Researcher: The target is HNH endonuclease, with the sequence: MPPDVKFCYTCDSDEPHRPLTGKEKAWLKNRTGRRNVDEFLMCKAPSCRNVRTGFNKRPFDPVIRVPLPD

The starting nanobody is: QVQLVESGGGLVQPGRSLRLSCAASGYTISDNYNAWYRQAPGKQRELVASISSDGNTEYADSVKGRFTISRDNGKNTVYLQMNSLKPEDTAVYYCNVNVGQYWGQGTQVTVSS

Computed backbone of the complex, before any changes:
Amino acid sequence: MPPDVKFCYTCDSDEPHRPLTGKEKAWLKNRTGRRNVDEFLMCKAPSCRNVRTGFNKRPFDPVIRVPLPD
Amino acid sequence: QVQLVESGGGLVQPGRSLRLSCAASGYTISDNYNAWYRQAPGKQRELVASISSDGNTEYADSVKGRFTISRDNGKNTVYLQMNSLKPEDTAVYYCNVNVGQYWGQGTQVTVSS
Repeated sequence: MPPDVKFCYTCDSDEPHRPLTGKEKAWLKNRTGRRNVDEFLMCKAPSCRNVRTGFNKRPFDPVIRVPLPD
Repeated sequence: QVQLVESGGGLVQPGRSLRLSCAASGYTISDNYNAWYRQAPGKQRELVASISSDGNTEYADSVKGRFTISRDNGKNTVYLQMNSLKPEDTAVYYCNVNVGQYWGQGTQVTVSS
């Protein structure tokens, strides 16, 4: 299936996105207080890591970027 | 193993209705993100409808008011009710769970006079 190219609000361009890993989901749950974060995709553009859902390109204000793993 | 099986597609006249089903096994539909996508020949796959873990629904503008996504947790099944079908709705419809992680094989919907 084709890659998930979607508009990235912070890049202001169409960029590839991917689902979060388990560690990234755990981080996002803790950061936001949500019980479930399976609906989020992360922008793969270099140094971006902003998140959106399928329909909502700006789910957070201020924006949330998923940290790089150590 | 997660399996998703779409059904309910077919050939229908404009203005008619179809209900698509996506039966899941090896994965629990409840409290998760579920979506329907469609892909017409020569076009990119487009998101049509989604239902969030909290039950909130969203739709593409082209189907808003005509399509309804729902799920039956007891049957572990996601549905897409498609009313007032138009030739532009002709596509293979795919169910998706967990944001692109699991996909079915697709079911063909053809709307033609």

Modeller: All structures and binding outcomes here are computed predictions, not laboratory measurements.

Researcher: Numbering each chain sequentially, what does the swap E58V in the binder's CDR2 do?

Modeller: Predicted binding is reduced. A negative charge gives way to a small hydrophobic branch, but neither version has a reliable placement on the target, so contacts cannot explain the loss.

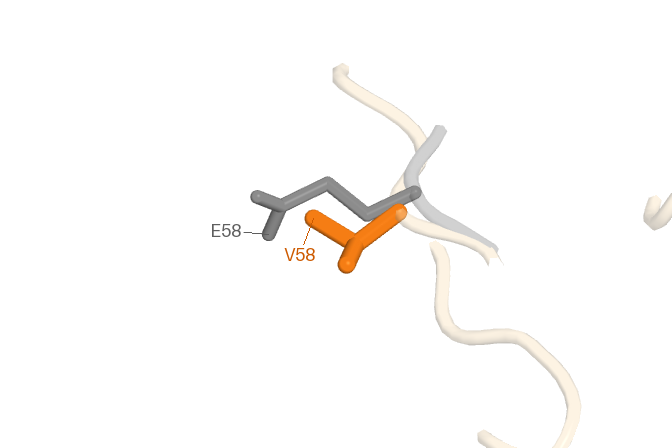
E58V, with the old binder laid onto the new pose, the old side chain gray and the new orange; target residues, blue elsewhere, are too distant to draw. Throughout, dashed lines are the polar contacts of just the one model drawn; the text goes by what most predictions agree on, which may be fewer bonds.

Researcher: What about D31S+E58L+N98R, one swap in each CDR?

Modeller: This candidate underperforms the start in silico. Removing two acids and adding arginine makes the binder more positive, but its position stays uncertain and no single swap can be blamed.

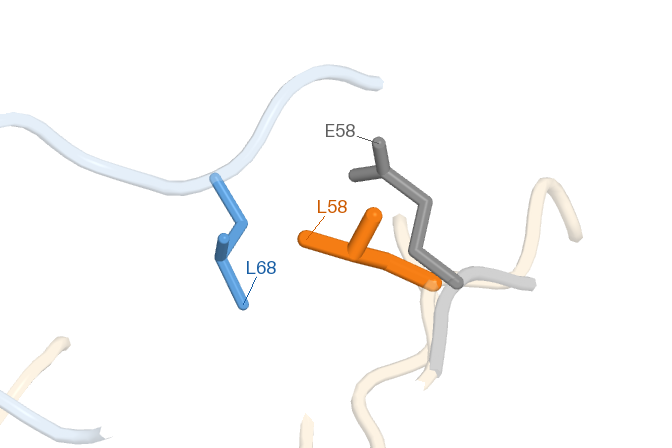
E58L near target Leu68, with the old binder laid onto the new pose.

Researcher: And S50V in CDR2?

Modeller: Predicted binding is essentially unchanged. Trading serine for the greasier valine does not settle the pose, and the start remains the working design.

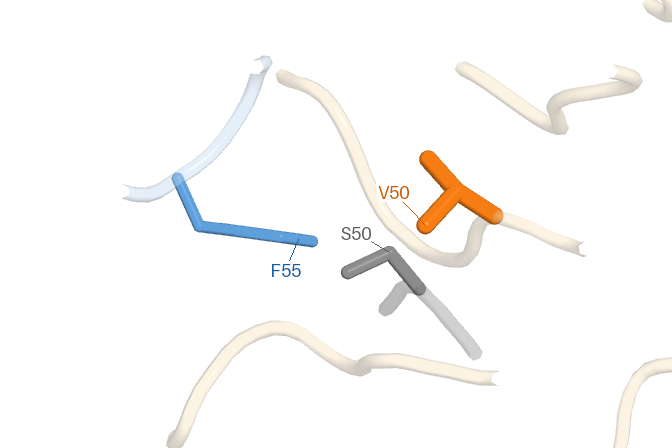
S50V with target Phe55.

Researcher: Y33N+V99Y takes a tyrosine out of CDR1 and puts one into CDR3. What follows?

Modeller: The modelled interaction gets weaker. Losing one ring or accommodating the other could be costly, but there are no dependable contacts to say which.

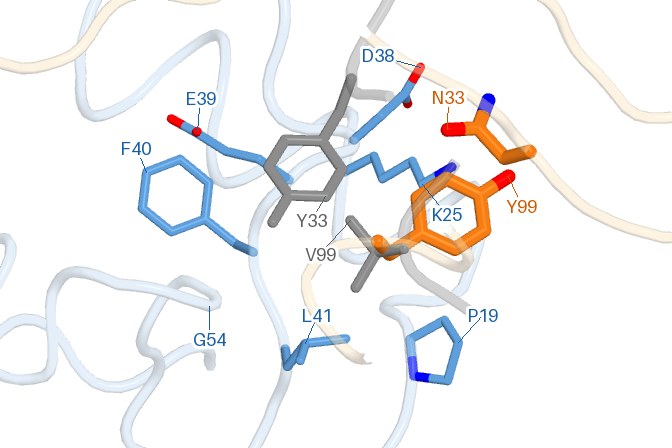
Y33N+V99Y among target residues including Asp38, Glu39, Phe40 and Leu41.

Researcher: How does S50L fare?

Modeller: It is a poorer predicted binder, again with no clear placement. Since valine is tolerated here, leucine's extra bulk may be the difficulty.

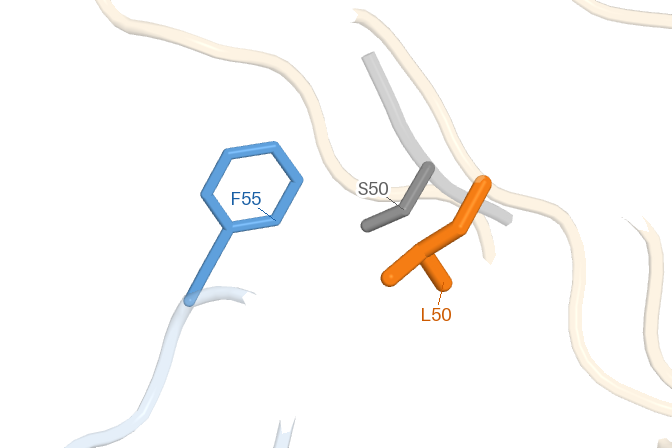
S50L with target Phe55.

Researcher: What happens with Y33K+Y59S, in CDR1 and CDR2?

Modeller: Predicted binding is weaker. Two aromatic rings become a flexible cation and a small polar group, and the unresolved pose offers no explanation.

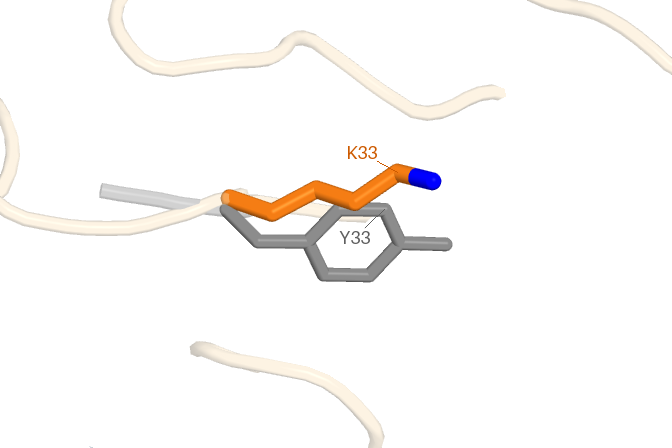
Y33K, with the old binder laid onto the new pose and no target residue near enough to draw.

Researcher: And Y33R alone?

Modeller: Predicted binding is reduced, so the start stays. The contacts are uncertain, but this single swap suggests that binder position 33 suits tyrosine better than a long, positive side chain.

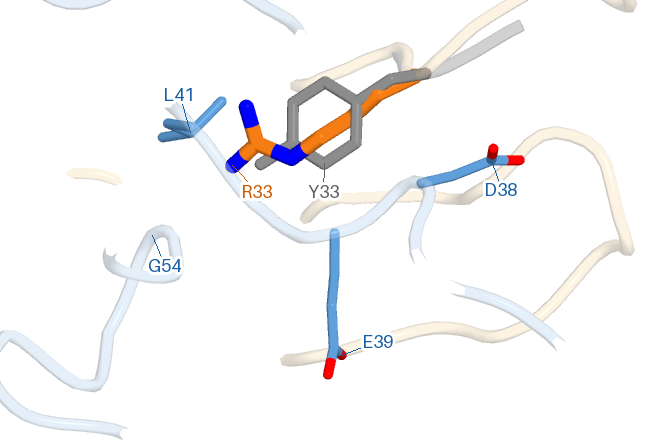
Y33R with target Asp38, Glu39, Leu41 and Gly54, the old binder laid onto the new pose.

Researcher: What does N32K do, next door in CDR1?

Modeller: It leaves predicted binding about the same and is not kept. The binder now has a definable pose, but its lysine only grazes target Asp38, forming no salt bridge despite the opposite charges.

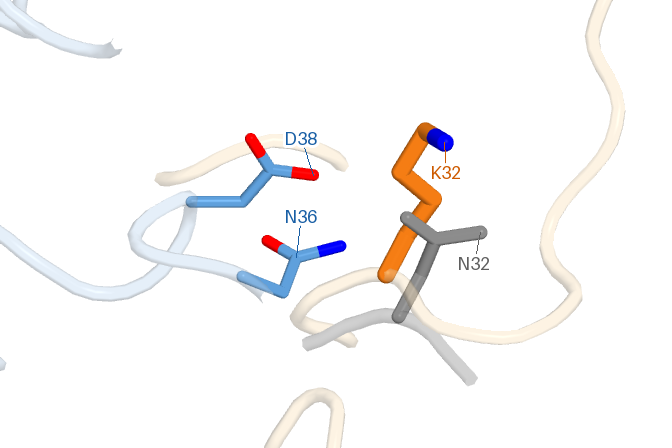
N32K with target Asn36 and Asp38.

Researcher: What about S52L in CDR2?

Modeller: Predicted binding is improved, and this becomes the working design. Where the start has no settled pose, binder Leu52 now rests against target Glu39. Glutamate has a hydrocarbon stem beneath its charged tip, and leucine may cover it in a way that serine cannot.

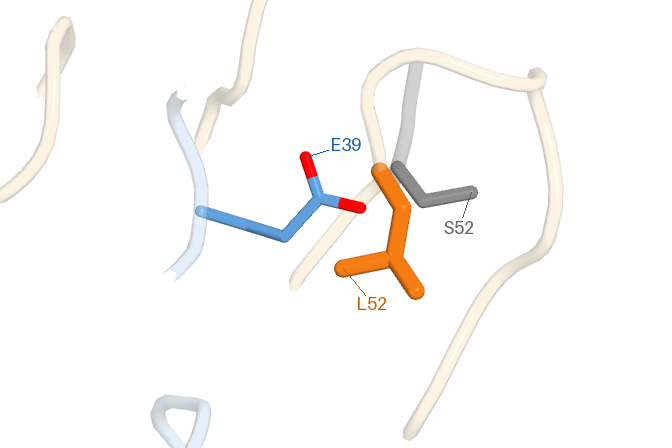
S52L with target Glu39.

Researcher: With Leu52 in place, how does N32F do?

Modeller: It underperforms the working design in silico. Binder Asn32 lightly brushes target Asn36 and Asp38, whereas with phenylalanine the placement becomes uncertain. A large ring with no hydrogen-bonding groups probably suits that polar patch poorly.

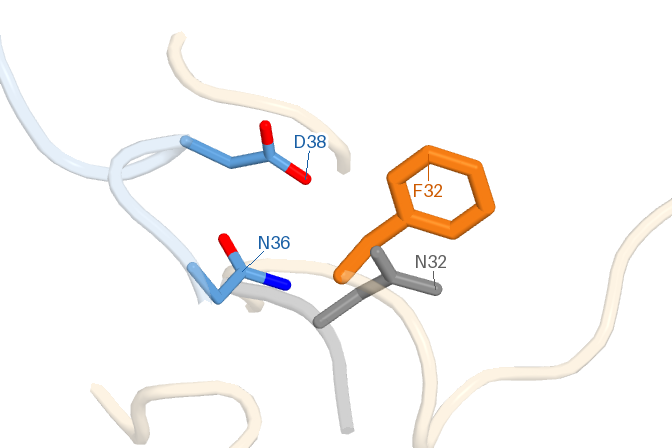
N32F laid onto the earlier design's pose, with target Asn36 and Asp38.

Researcher: And Y59K in CDR2?

Modeller: Predicted binding holds about level, so tyrosine stays. Either side chain only skims target Phe55, suggesting that this binder position contributes little.

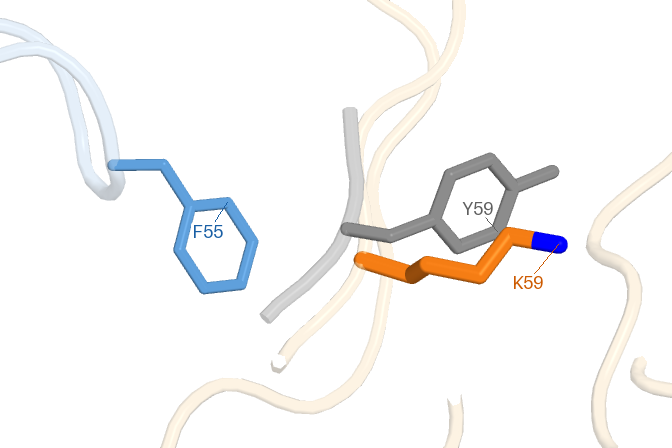
Y59K with target Phe55.

Researcher: What comes of N32H+V99I, in CDR1 and CDR3?

Modeller: The modelled interaction gets stronger, and both swaps carry forward. Binder His32 presses against target Asn36 and Asp38, which asparagine hardly reached, and hydrogen-bonds to Asp38. Binder Ile99 keeps valine's packing against target Asp38, Glu39 and Leu41 and adds a backbone-to-backbone hydrogen bond with Asp38. Binder Tyr33 also gains a backbone hydrogen bond to that aspartate.

Unlike phenylalanine, histidine offers a polar ring, while isoleucine's extra carbon may seat CDR3 more snugly. Their contributions cannot be separated.

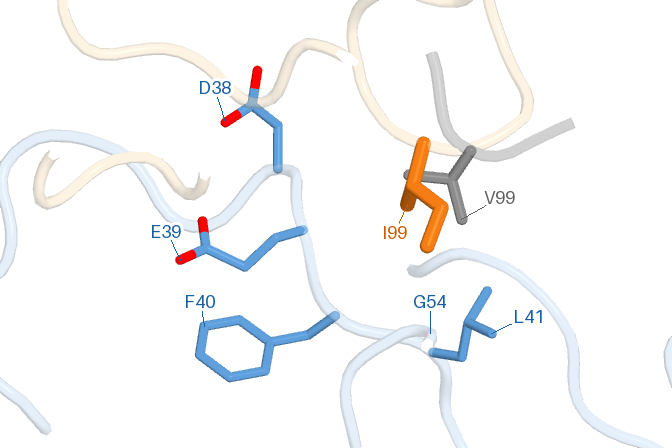
V99I with target Asp38, Glu39, Phe40, Leu41 and Gly54.

Researcher: How about D31Q+Y33S+S50D?

Modeller: Predicted binding is sharply reduced, and the pose is no longer dependable. In the working design, binder Asp31 has a backbone hydrogen bond to target Asn36, binder Tyr33 lies against target Asp38 and Glu39, and binder Ser50 just reaches target Phe55. Losing the tyrosine ring is a plausible cause, consistent with the earlier swaps there, but either other change could contribute.

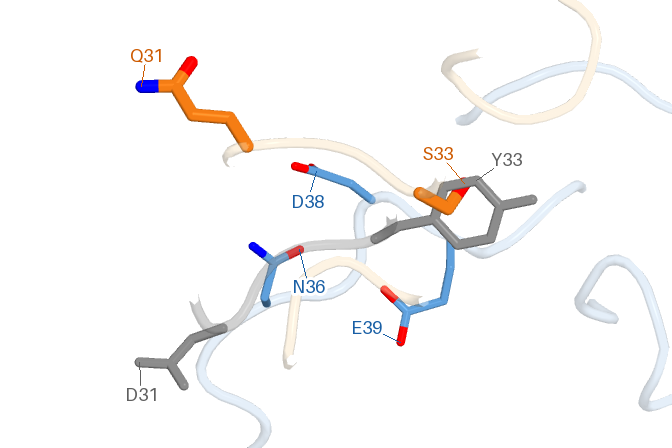
D31Q+Y33S with target Asn36, Asp38 and Glu39.

Researcher: And S50I+N98Q?

Modeller: It is a far poorer predicted binder, with no reliable placement. Binder Asn98 in CDR3 hydrogen-bonds to target Lys25 and sits against target Asp38, and the longer glutamine may not fit there. Isoleucine also adds bulk near target Phe55, at the binder position where leucine was unfavorable. Either could matter.

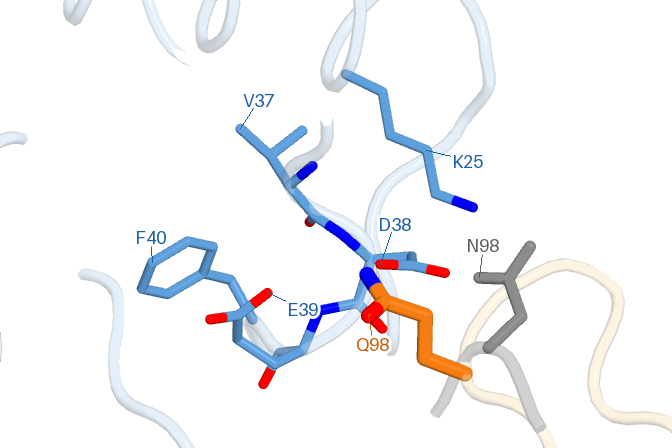
N98Q laid onto the earlier design's pose, with target residues including Lys25 and Asp38.

Researcher: What does G100L do in CDR3?

Modeller: It outperforms the working design in silico and replaces it. Glycine makes no steady contact, whereas binder Leu100 packs against target Asp4 and Leu41. Added hydrophobic contact, perhaps with a stiffer loop, seems to outweigh what disappears: the hydrogen bonds from binder Tyr27 to target Asp38 and from binder Asn98 to target Lys25, and binder Ile99's packing against target Asp38.

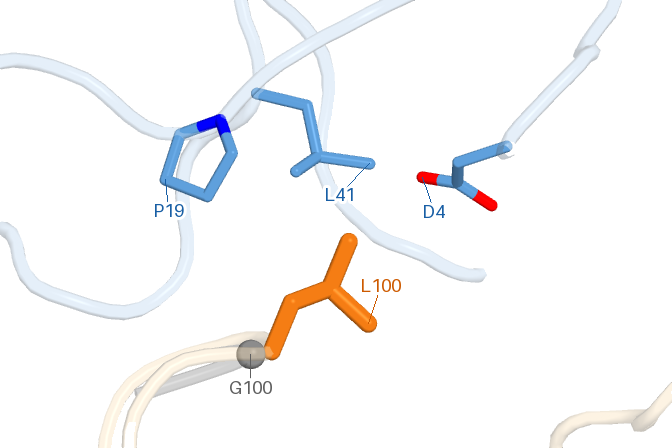
G100L with target Asp4, Pro19 and Leu41.

Researcher: And I99K beside it?

Modeller: The modelled interaction gets much weaker. Binder Ile99 pairs its backbone with target Asp38 and nestles against target Glu39 and Leu41, but with lysine no clear pose remains. Despite the nearby acids, this spot appears to need hydrophobic packing, and partly burying a charge would be costly.

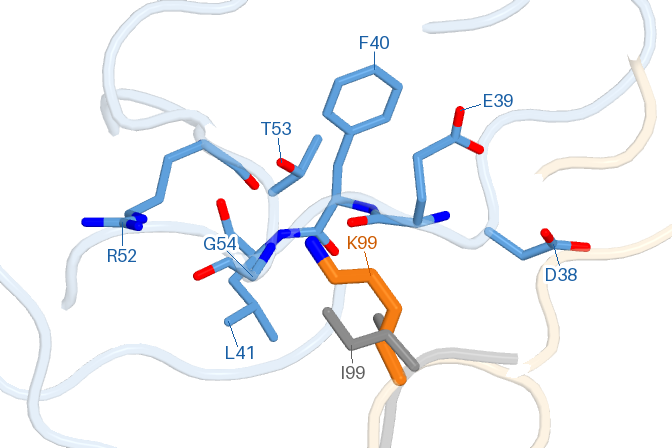
I99K laid onto the earlier design's pose, with target residues including Asp38, Glu39, Phe40 and Leu41.

Researcher: What about S50D+Y59V+Q101E, across CDR2 and CDR3?

Modeller: Predicted binding is stronger, and all three join the working design. Binder Gln101 scarcely meets target Lys25, while Glu101 forms a salt bridge with it and packs against target Pro19. Binder Asp50 contacts target Phe55 more fully than serine does, and binder Val59 stays as marginal there as tyrosine.

Elsewhere, binder Asp54 no longer sits close to the like charge of target Glu39, though target Asp38 loses its packing with binder His32 and its backbone hydrogen bond with binder Tyr33. The salt bridge is an attractive explanation, but no candidate isolates it.

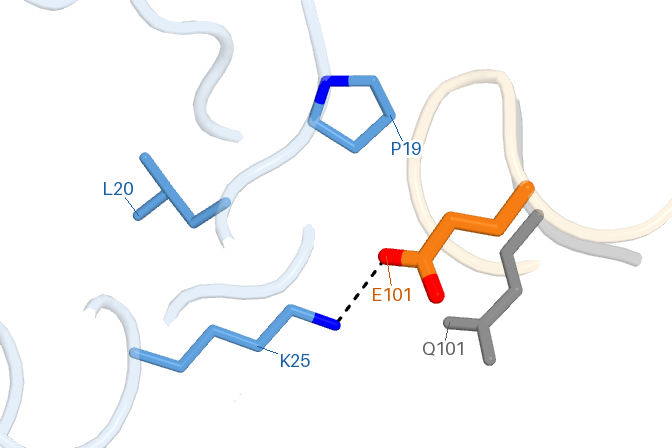
Q101E with target Pro19, Leu20 and Lys25.

Researcher: How does L52G+L100M compare?

Modeller: It underperforms by a wide margin in silico. Binder Gly52 keeps only a trace of leucine's contact with target Glu39. Binder Met100 still meets target Leu41 but trades target Asp4 for Pro19. The pose shifts, costing binder Ile99 its backbone bond with target Asp38 and binder Glu101 its packing against target Pro19. Given the earlier gain from S52L, removing that leucine probably hurts, although the more flexible methionine may share the blame.

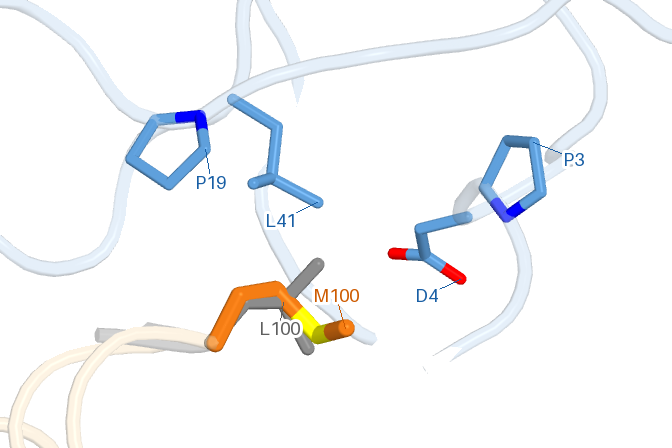
L100M with target Pro3, Asp4, Pro19 and Leu41.

Researcher: And V59Y+I99G?

Modeller: Predicted binding is reduced, so neither swap is kept. Restored binder Tyr59, like valine, only grazes target Phe55. Binder Gly99 retains the backbone bond with target Asp38 but loses isoleucine's packing against target Glu39, Phe40 and Leu41, and binder Glu101 loses its salt bridge. Binder Tyr27, His32 and Tyr33 regain contacts with target Asp38, apparently too little compensation. The missing side chain at 99 is the likelier cause.

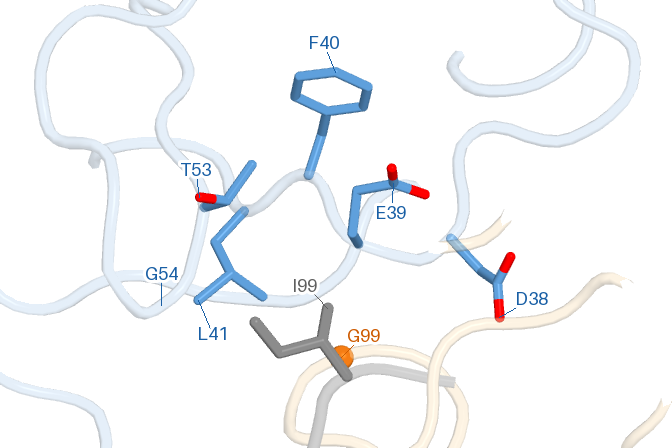
I99G with target residues including Asp38, Glu39, Phe40 and Leu41.

Researcher: Which design comes out best overall?

Modeller: The one carrying N32H+S50D+S52L+Y59V+V99I+G100L+Q101E. It is a far better predicted binder than the start, with a confidently modelled interface.

Its sequence is: QVQLVESGGGLVQPGRSLRLSCAASGYTISDHYNAWYRQAPGKQRELVADILSDGNTEVADSVKGRFTISRDNGKNTVYLQMNSLKPEDTAVYYCNVNILEYWGQGTQVTVSS

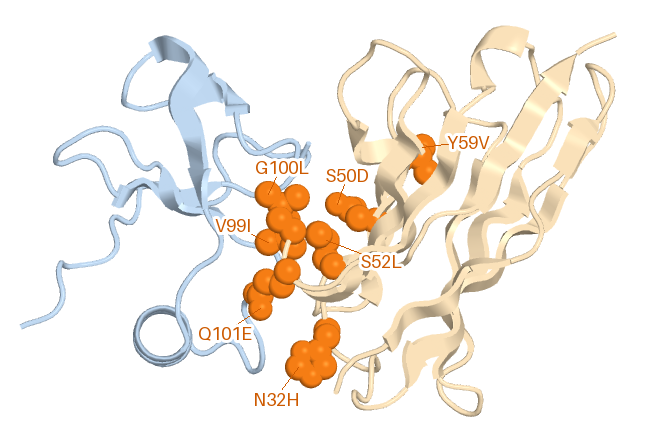
The whole final complex, target pale blue and binder pale orange, with side chains that differ from the start as orange spheres.

Researcher: What does this target want from a binder?

Modeller: The predictions favor hydrophobic packing with well-matched polar contacts around the target stretch from Arg35 to Leu41. The clearest single gains are binder Leu52 against target Glu39 and binder Leu100 against target Asp4 and Leu41. Binder position 99 favors an aliphatic side chain such as isoleucine, covering target Glu39, Phe40 and Leu41 while its backbone pairs with target Asp38.

In CDR1, they favor keeping binder Tyr33 against target Asp38 and Glu39, with a hydrogen-bonding residue such as histidine at 32. Binder acids Asp31 and Glu101 pair with target Arg35 and Lys25 respectively, though their individual worth is not established. Binder Ser53 hydrogen-bonds to target Asn36 and Glu39, binder Asn98 rests on target Asp38, and binder Asp50 and Glu58, with framework Leu47 and Ala60, gather around target Phe55.

In the binder, the predictions argue against lysine and probably glycine at 99, phenylalanine at 32, bulky aliphatic residues at 50, a hydrophobic replacement for Glu58, and giving up Tyr33 or Leu52. Adding positive charge near the target's acidic loop brings no predicted gain in any candidate, so close fit appears to matter more there than opposite charge.